Side-chain variants of an antibody Fv against a bacterial nucleotidyltransferase domain protein

A helix-borne lysine, met in the starting model by antibody backbone, an aromatic ring and an aspartate, was the most distinctive residue of the site. It belonged to the target, a bacterial polymerase beta nucleotidyltransferase domain-containing protein. No binding measurements entered this work; all structures and effects were predicted.

Target sequence: MKFEIKENLKNLRLETIEDLKRFLKEFFKNEQVNIYLFGSRAREDNTPFSDVDIGFLADHDISDKLVLLREVLEESNFPYKVDLVDLSSNGELLKIALKEGKRWL

Starting Fv: VH: EVQLVQSGAEVKKPGSSVKVSCKASGYSFSKSQISWVRQAPGQGLEWMGEIITRFGYLYYAQKFQGRVTITADESTSTAYMELSSLRSEDTAVYYCARSGFRPGTLYDYWGQGTLVTVSS VL: NFMLTQPHSVSESPGKTVTISCTRSSGSIADDFVQWYQQRPGSAPTTVIYRDDNRPSGVPDRFSGSIDSSSNSASLTISGLKTEDEADYYCQSWDSNVEEWVFGGGTKLTVL

Predicted structure:
Amino acid sequence: MKFEIKENLKNLRLETIEDLKRFLKEFFKNEQVNIYLFGSRAREDNTPFSDVDIGFLADHDISDKLVLLREVLEESNFPYKVDLVDLSSNGELLKIALKEGKRWL
Amino acid sequence: EVQLVQSGAEVKKPGSSVKVSCKASGYSFSKSQISWVRQAPGQGLEWMGEIITRFGYLYYAQKFQGRVTITADESTSTAYMELSSLRSEDTAVYYCARSGFRPGTLYDYWGQGTLVTVSS
Amino acid sequence: NFMLTQPHSVSESPGKTVTISCTRSSGSIADDFVQWYQQRPGSAPTTVIYRDDNRPSGVPDRFSGSIDSSSNSASLTISGLKTEDEADYYCQSWDSNVEEWVFGGGTKLTVL
């Protein structure tokens, strides 16, 4: 697998949900995208083992960027499963994210 | 050339409403976000709210919740901000600002501002 | 809900370097992007820095932005200061807890 990650990203701690937000900030630093936490963690009815549902809303195609992000997270030691959802193409999940989610970025 | 052109200055009485327009040109209106920011005389910038124009989704500052209504008309590429129950402290210049496309600058273009004066 | 605190005014001589701070009251400054705007008297603001440290096209490279997690602050640095840089400067960041954009109080830069 080949990817190029900024030096800033390589030095970031990636252990907590708060760490994930900072990681996403750097990963999308040069992208115009809104990023949402949604699902049980945004509602605060999650278990400690619940997935982390992250939604992305952009005015352009970010599918290749999301594939790369998924690969980077899978190779990391991040302890949670992260579900990455492109909200631009899923109107029902968009409504959920906007209604009960929390906009991170 | 991207432009945001706002409606002209207004003088209003307390208790009334004002609706300021922001007509966009030079880019695809549906691929942007429009924020409304105000500035009282001699004071700083204050964010009021934002619309994601493609989806019509809205964010309002808590301070203005219930008094501000932001809308957009894609057919005319125009965003609107309506502020109701006006008070003298609502006297300010009201700006619209766009979040850019690629290369992704936030508030890369601003309207010229609309002075709203609220006096009895 | 966090606040962004800026000095009310700063001044410096032409050719010198000035730094304007923007201190976040709660949560980490590094968690949310910081923008900087310049506003000359009688004019709308213009963006001079976006997403912490990026310059829009047309902004001179003597303008730079930075983040310092240890002081929980962002900084706008203007080197080679020119009289045309005299303006008000505002920082801005996103508050994800209340879902609002937050502006700093503004800094009047005087070039003497």

Residues were numbered sequentially along each chain, not by an antibody scheme. Binder residues carry the prefix VH or VL, and unprefixed residues belong to the target. In the starting model, CDR-L1 and CDR-L2 faced that lysine, K25, and its basic neighbours K21, R22 and K29. CDR-L3 and VH E50 converged on the strand residue R103, while CDR-H2 lay against L57, L94 and L98. Each variant was built on, and compared with, the best design up to that point, termed the working design.

Following VL D52W, the Fv was predicted to bind far less tightly than the starting design. This CDR-L2 aspartate had formed salt bridges with K25 and K29, despite lying near the like charge of E26. With tryptophan in its place, the complex could not be modelled reliably. Replacing a small anion with a bulky neutral ring probably deprived the lysines of a charge partner and may also have crowded them.

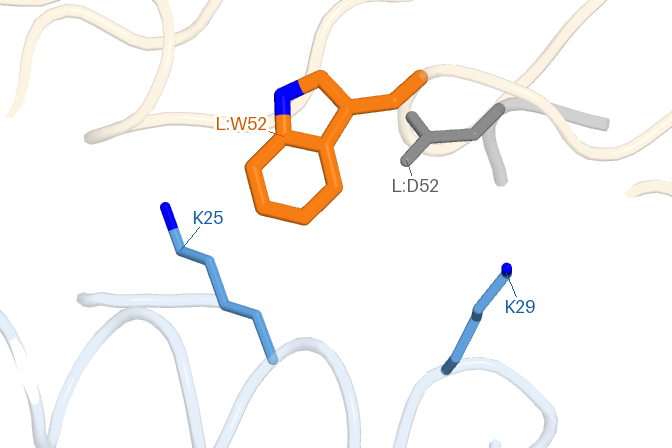
VL D52W is shown with the old side chain in gray, the new one in orange, and target K25 and K29 in blue. Only one of the repeated predictions is pictured each time, with dashes for its possible hydrogen bonds; some don't hold up in repeat predictions, and the text doesn't count them.

For VH F101Q/VL F33Y, the computed affinity was an improvement over the working design, and both mutations were carried forward. In CDR-H3, the phenylalanine had rested on D59, whereas glutamine only grazed Q32 and D59. In CDR-L1, tyrosine preserved the packing against K25, K29 and L105 and added a hydrogen bond to the K25 backbone. A hydroxyl can anchor a ring in this way without sacrificing its nonpolar surface, but this variant alone could not apportion the gain between the mutations.

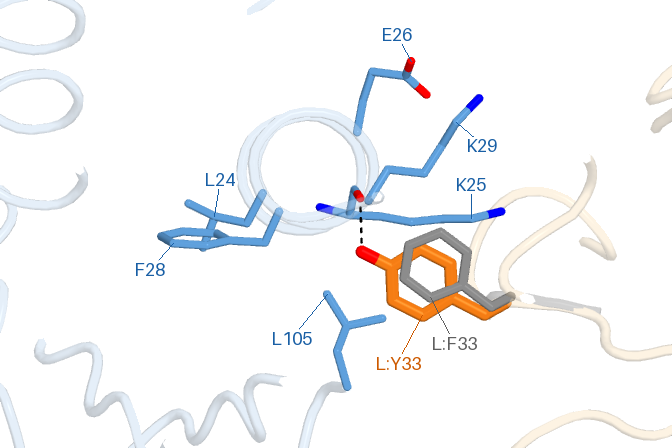
VL F33Y is shown among target L24, K25, E26, F28, K29 and L105.

According to the prediction, the VL D32K variant bound far worse than the working design. The CDR-L1 aspartate had paired with K21 through its side chain and hydrogen-bonded to K25 through its backbone. No dependable binding arrangement emerged for the lysine variant. The likeliest explanation was charge reversal, which would turn attraction into repulsion beside an already basic helix.

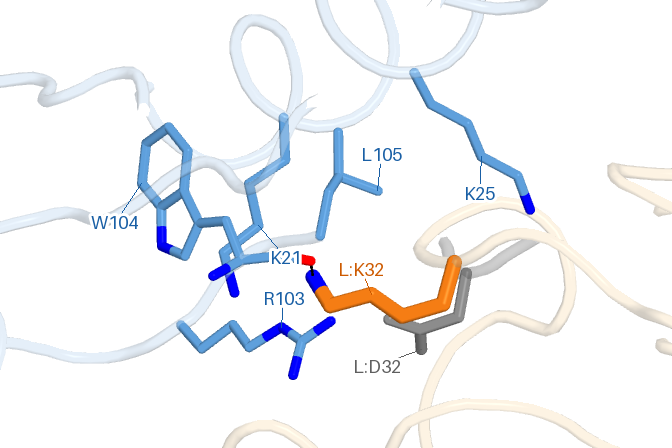
VL D32K is shown with target K21, K25, R103, W104 and L105.

The predicted affinity conferred by VH G100I trailed that of the working design. The CDR-H3 glycine had made only marginal contact with Q32 and D59, and isoleucine found no persistent partner. Elsewhere, new packing appeared between VH F55 and L98, VH Y57 and K99, and VH P103 and V33. However, VH R102 left H60, VL Y33 left K29, and VL R51 lost its hydrogen bond to Q32. These scattered changes suggested that a branched side chain disturbed a loop shape that glycine had allowed.

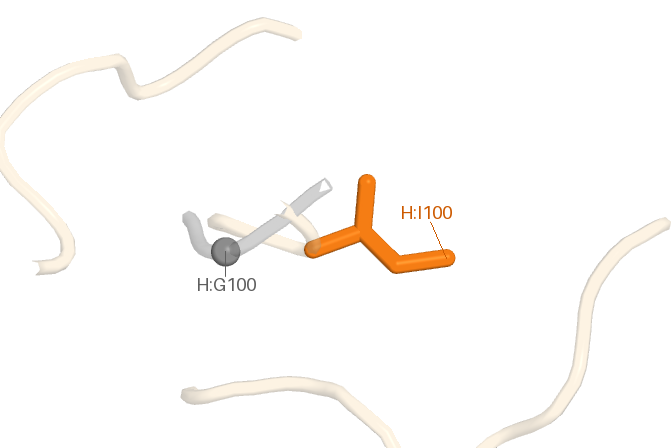
VH G100I is shown with the old binder laid onto the new pose and no target residue near enough to draw.

Modelled binding with VL W101Y improved, and the mutation joined the working design. The CDR-L3 tryptophan had scarcely reached R103, whereas tyrosine formed a hydrogen bond with it. The smaller ring apparently placed its hydroxyl where the arginine could use it, adding to the contacts that VH E50, VL W94 and VL E99 made with the same residue.

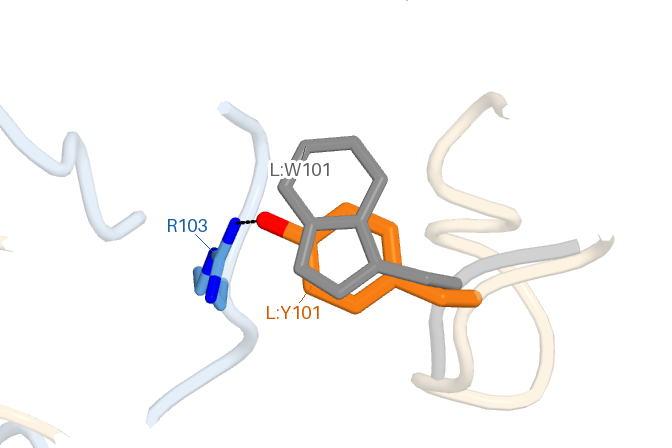
VL W101Y is shown beside target R103.

Following VH I52A, the Fv was expected to bind about as tightly as the working design, which was left unchanged. Shortening this CDR-H2 side chain removed its packing against L98. Nearby, VH Y57 exchanged its hydrogen bond to the L98 backbone for one to N34 and came to lie against L57, while VH F55 reached A58. These adjustments may have offset the missing nonpolar contact.

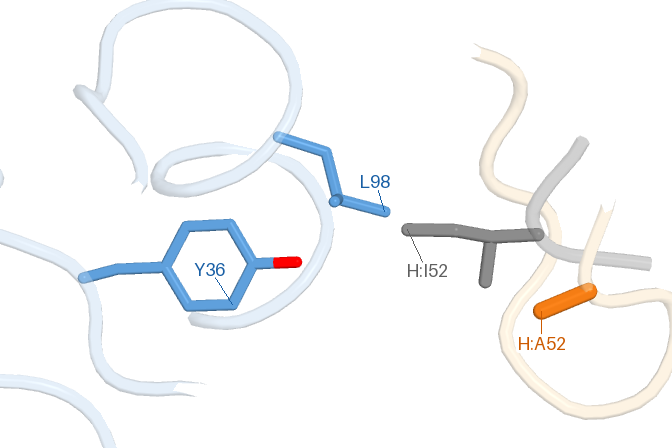
VH I52A is shown with target Y36 and L98.

For VL N97Y, the computed affinity showed no real departure from the working design, and asparagine was retained. Old and new side chains alike merely brushed K102. This CDR-L3 position seemed too peripheral for a larger ring to bury useful surface.

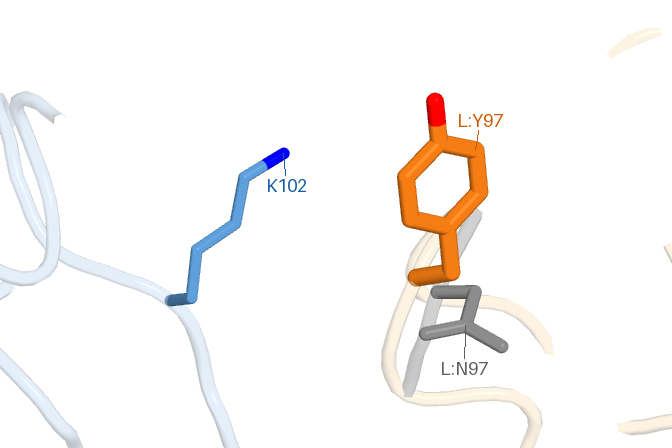
VL N97Y is shown beside target K102.

According to the prediction, the VL Y101D variant bound worse than the working design. The hydrogen bond from tyrosine to R103 disappeared, and aspartate made no lasting target contact, although VH F55 gained packing against L98. An acid might seem a natural partner for arginine, but this one was probably too short. Taken with the earlier tryptophan, the result implied that the position needed both reach and a suitably placed polar group.

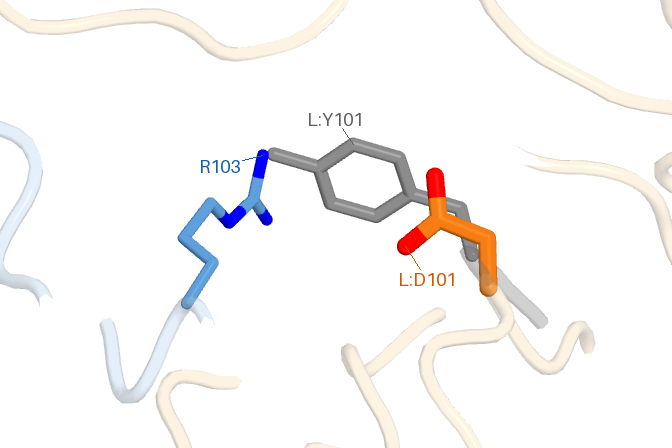
VL Y101D is shown beside target R103.

The predicted affinity conferred by VL N54Y roughly equalled that of the working design, and the mutation was not adopted. The CDR-L2 asparagine had lain at the limit of contact with K29 and N30. Tyrosine settled against both loop residues and hydrogen-bonded to N30. The contacts did not explain why this closer engagement brought no benefit.

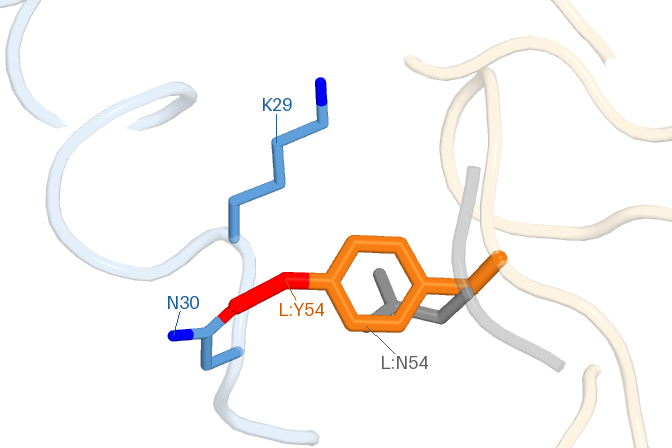
VL N54Y is shown with target K29 and N30.

Modelled binding with VH Y57V improved greatly, and this variant became the working design. The CDR-H2 tyrosine had lain against L98 and hydrogen-bonded to its backbone, whereas valine kept only the packing. New packing appeared between VH Q33 and Q32, VH F55 and S88, and VH Y59 and R103. A compact hydrophobic residue plausibly satisfied the leucine while letting the surrounding VH surface fit more closely, which would outweigh the lost hydrogen bond.

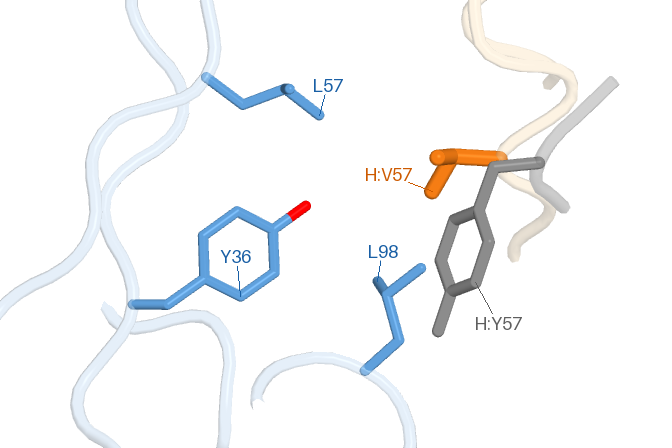
VH Y57V is shown with target Y36, L57 and L98, the old binder being laid onto the new pose.

Following VH S30K, the Fv was predicted to bind about as tightly as the working design, so serine stayed. Either residue at this CDR-H1 position made only glancing contact with D59, and the lysine formed no salt bridge with it. The hydrogen bond from VH Q33 to N34 was lost without evident cost, suggesting that it contributed little.

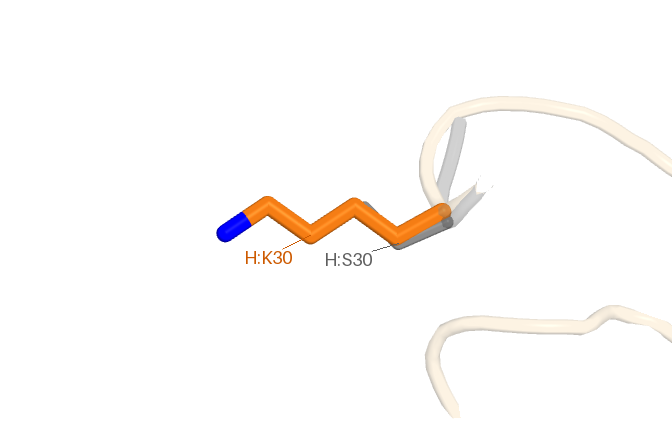
VH S30K is shown with no target residue close enough to be drawn.

For VL Y33F, the computed affinity marked a decline from the working design. Phenylalanine still lay against K25 and K29 but lacked the hydrogen bond to the K25 backbone and the contact with L105. Hydrogen bonds from the VL D32 backbone to K25 and from VH Q33 to N34 also vanished, while VH R54 gained packing against D59. Because this reversion removed only the hydroxyl, it supported a role for tyrosine in the earlier paired gain, perhaps through holding CDR-L1 against the helix. The contribution of VH F101Q remained unresolved.

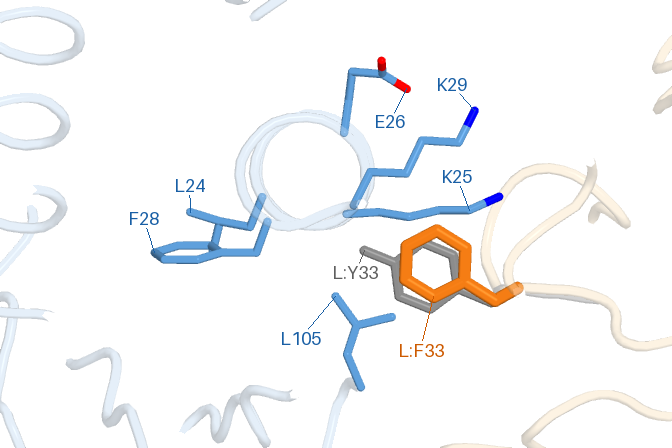
VL Y33F is shown among target L24, K25, E26, F28, K29 and L105.

According to the prediction, the VL D52W/VL W94E variant bound far worse than the working design. The aspartate had formed a salt bridge with K25, and the CDR-L3 tryptophan had lain along R103 while hydrogen-bonding to its backbone. The variant could not be placed on the target with confidence. Since VL D52W alone had already been severely unfavorable in the starting design, the result revealed little about glutamate at VL position 94.

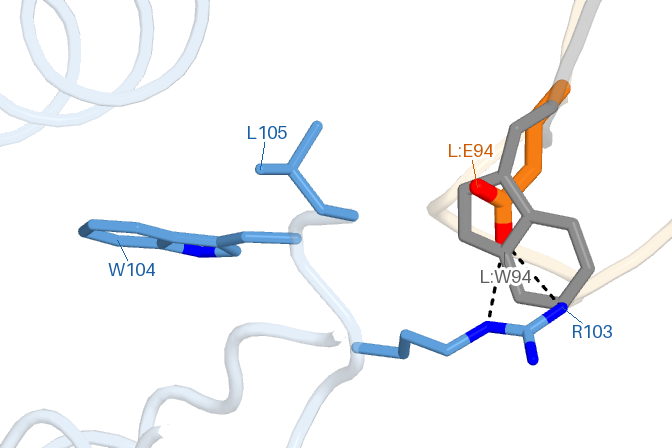
VL W94E is shown with target R103, W104 and L105.

The predicted affinity conferred by VL Y33D fell far below that of the working design. Aspartate remained against K25 and formed a salt bridge with it, but gave up the bond to its backbone and the packing against K29 and L105. Also lost were the hydrogen bonds from the VL D32 backbone to K25 and from VL Y101 to R103, along with the packing of VH Q33 against Q32. New contacts of VH R54 with D59 and VH F55 with A58 did not compensate. The order of tyrosine, then phenylalanine, then aspartate suggested that ring and hydroxyl both mattered, and that complementary charge could not replace them.

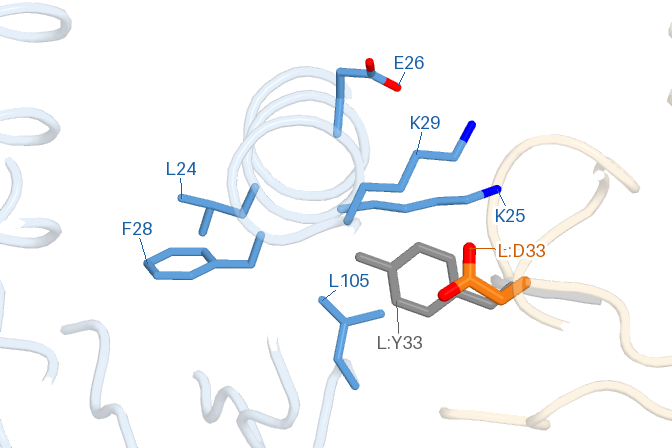
VL Y33D is shown among target L24, K25, E26, F28, K29 and L105.

Modelled binding with VH F55L worsened sharply. The CDR-H2 phenylalanine had spanned L57, S88 and L94, whereas leucine reached only L57. The hydrogen bond from VH Q33 to N34 also disappeared, but that loss had been tolerated with VH S30K. The penalty therefore more likely arose because leucine, though hydrophobic, could not cover the patch as the broad aromatic ring had.

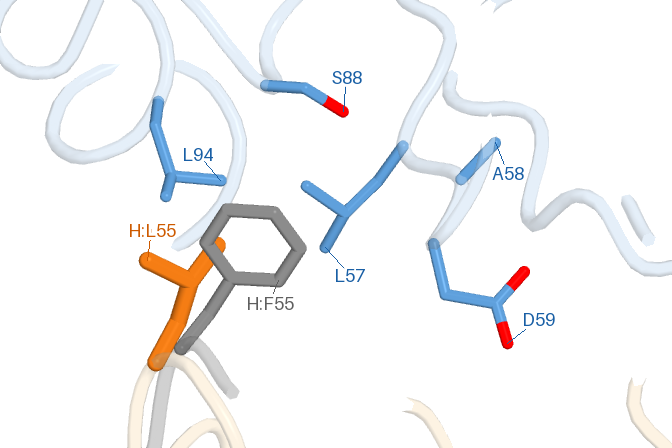
VH F55L is shown with target L57, A58, D59, S88 and L94.

The best design overall carried VH Y57V/F101Q and VL F33Y/W101Y. It was predicted to bind far better than the starting Fv, and its interface was modelled with confidence.

Final Fv: VH: EVQLVQSGAEVKKPGSSVKVSCKASGYSFSKSQISWVRQAPGQGLEWMGEIITRFGVLYYAQKFQGRVTITADESTSTAYMELSSLRSEDTAVYYCARSGQRPGTLYDYWGQGTLVTVSS VL: NFMLTQPHSVSESPGKTVTISCTRSSGSIADDYVQWYQQRPGSAPTTVIYRDDNRPSGVPDRFSGSIDSSSNSASLTISGLKTEDEADYYCQSWDSNVEEYVFGGGTKLTVL

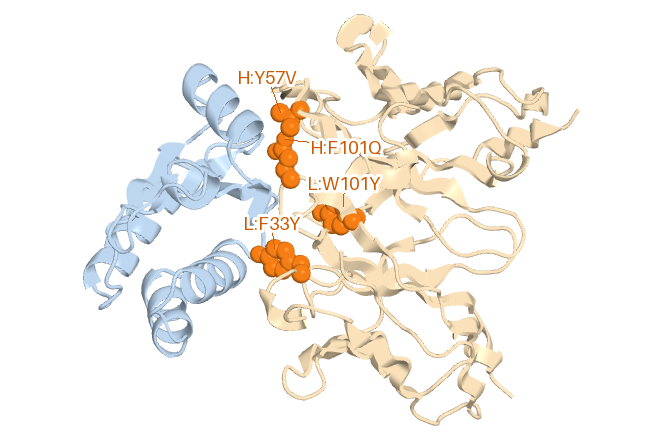
The whole final complex is shown with the target in pale blue, the binder in pale orange, and side chains that differ from the start as orange spheres.

Overall, the predictions favored acidic side chains at VL 32 and VL 52, facing K21 and K25, together with a tyrosine at VL 33 that covered K25, K29 and L105 and bonded to the helix backbone. At R103 they favored the reach and hydroxyl of VL Y101, alongside VH E50 and VL W94, whose separate contributions were not tested. Over the leucine patch they preferred a broad aromatic ring at VH 55 and a compact hydrophobic residue at VH 57, and in CDR-H3 they preferred glycine at VH 100. The mutations tried at VH 30, VH 52, VL 54 and VL 97 made little difference. The predictions argued against positive charge at VL 32, a bulky neutral residue at VL 52, branching at VH 100 and a smaller aliphatic residue at VH 55, and against trading VL Y33 or VL Y101 for a short acid merely because a basic target residue lay nearby.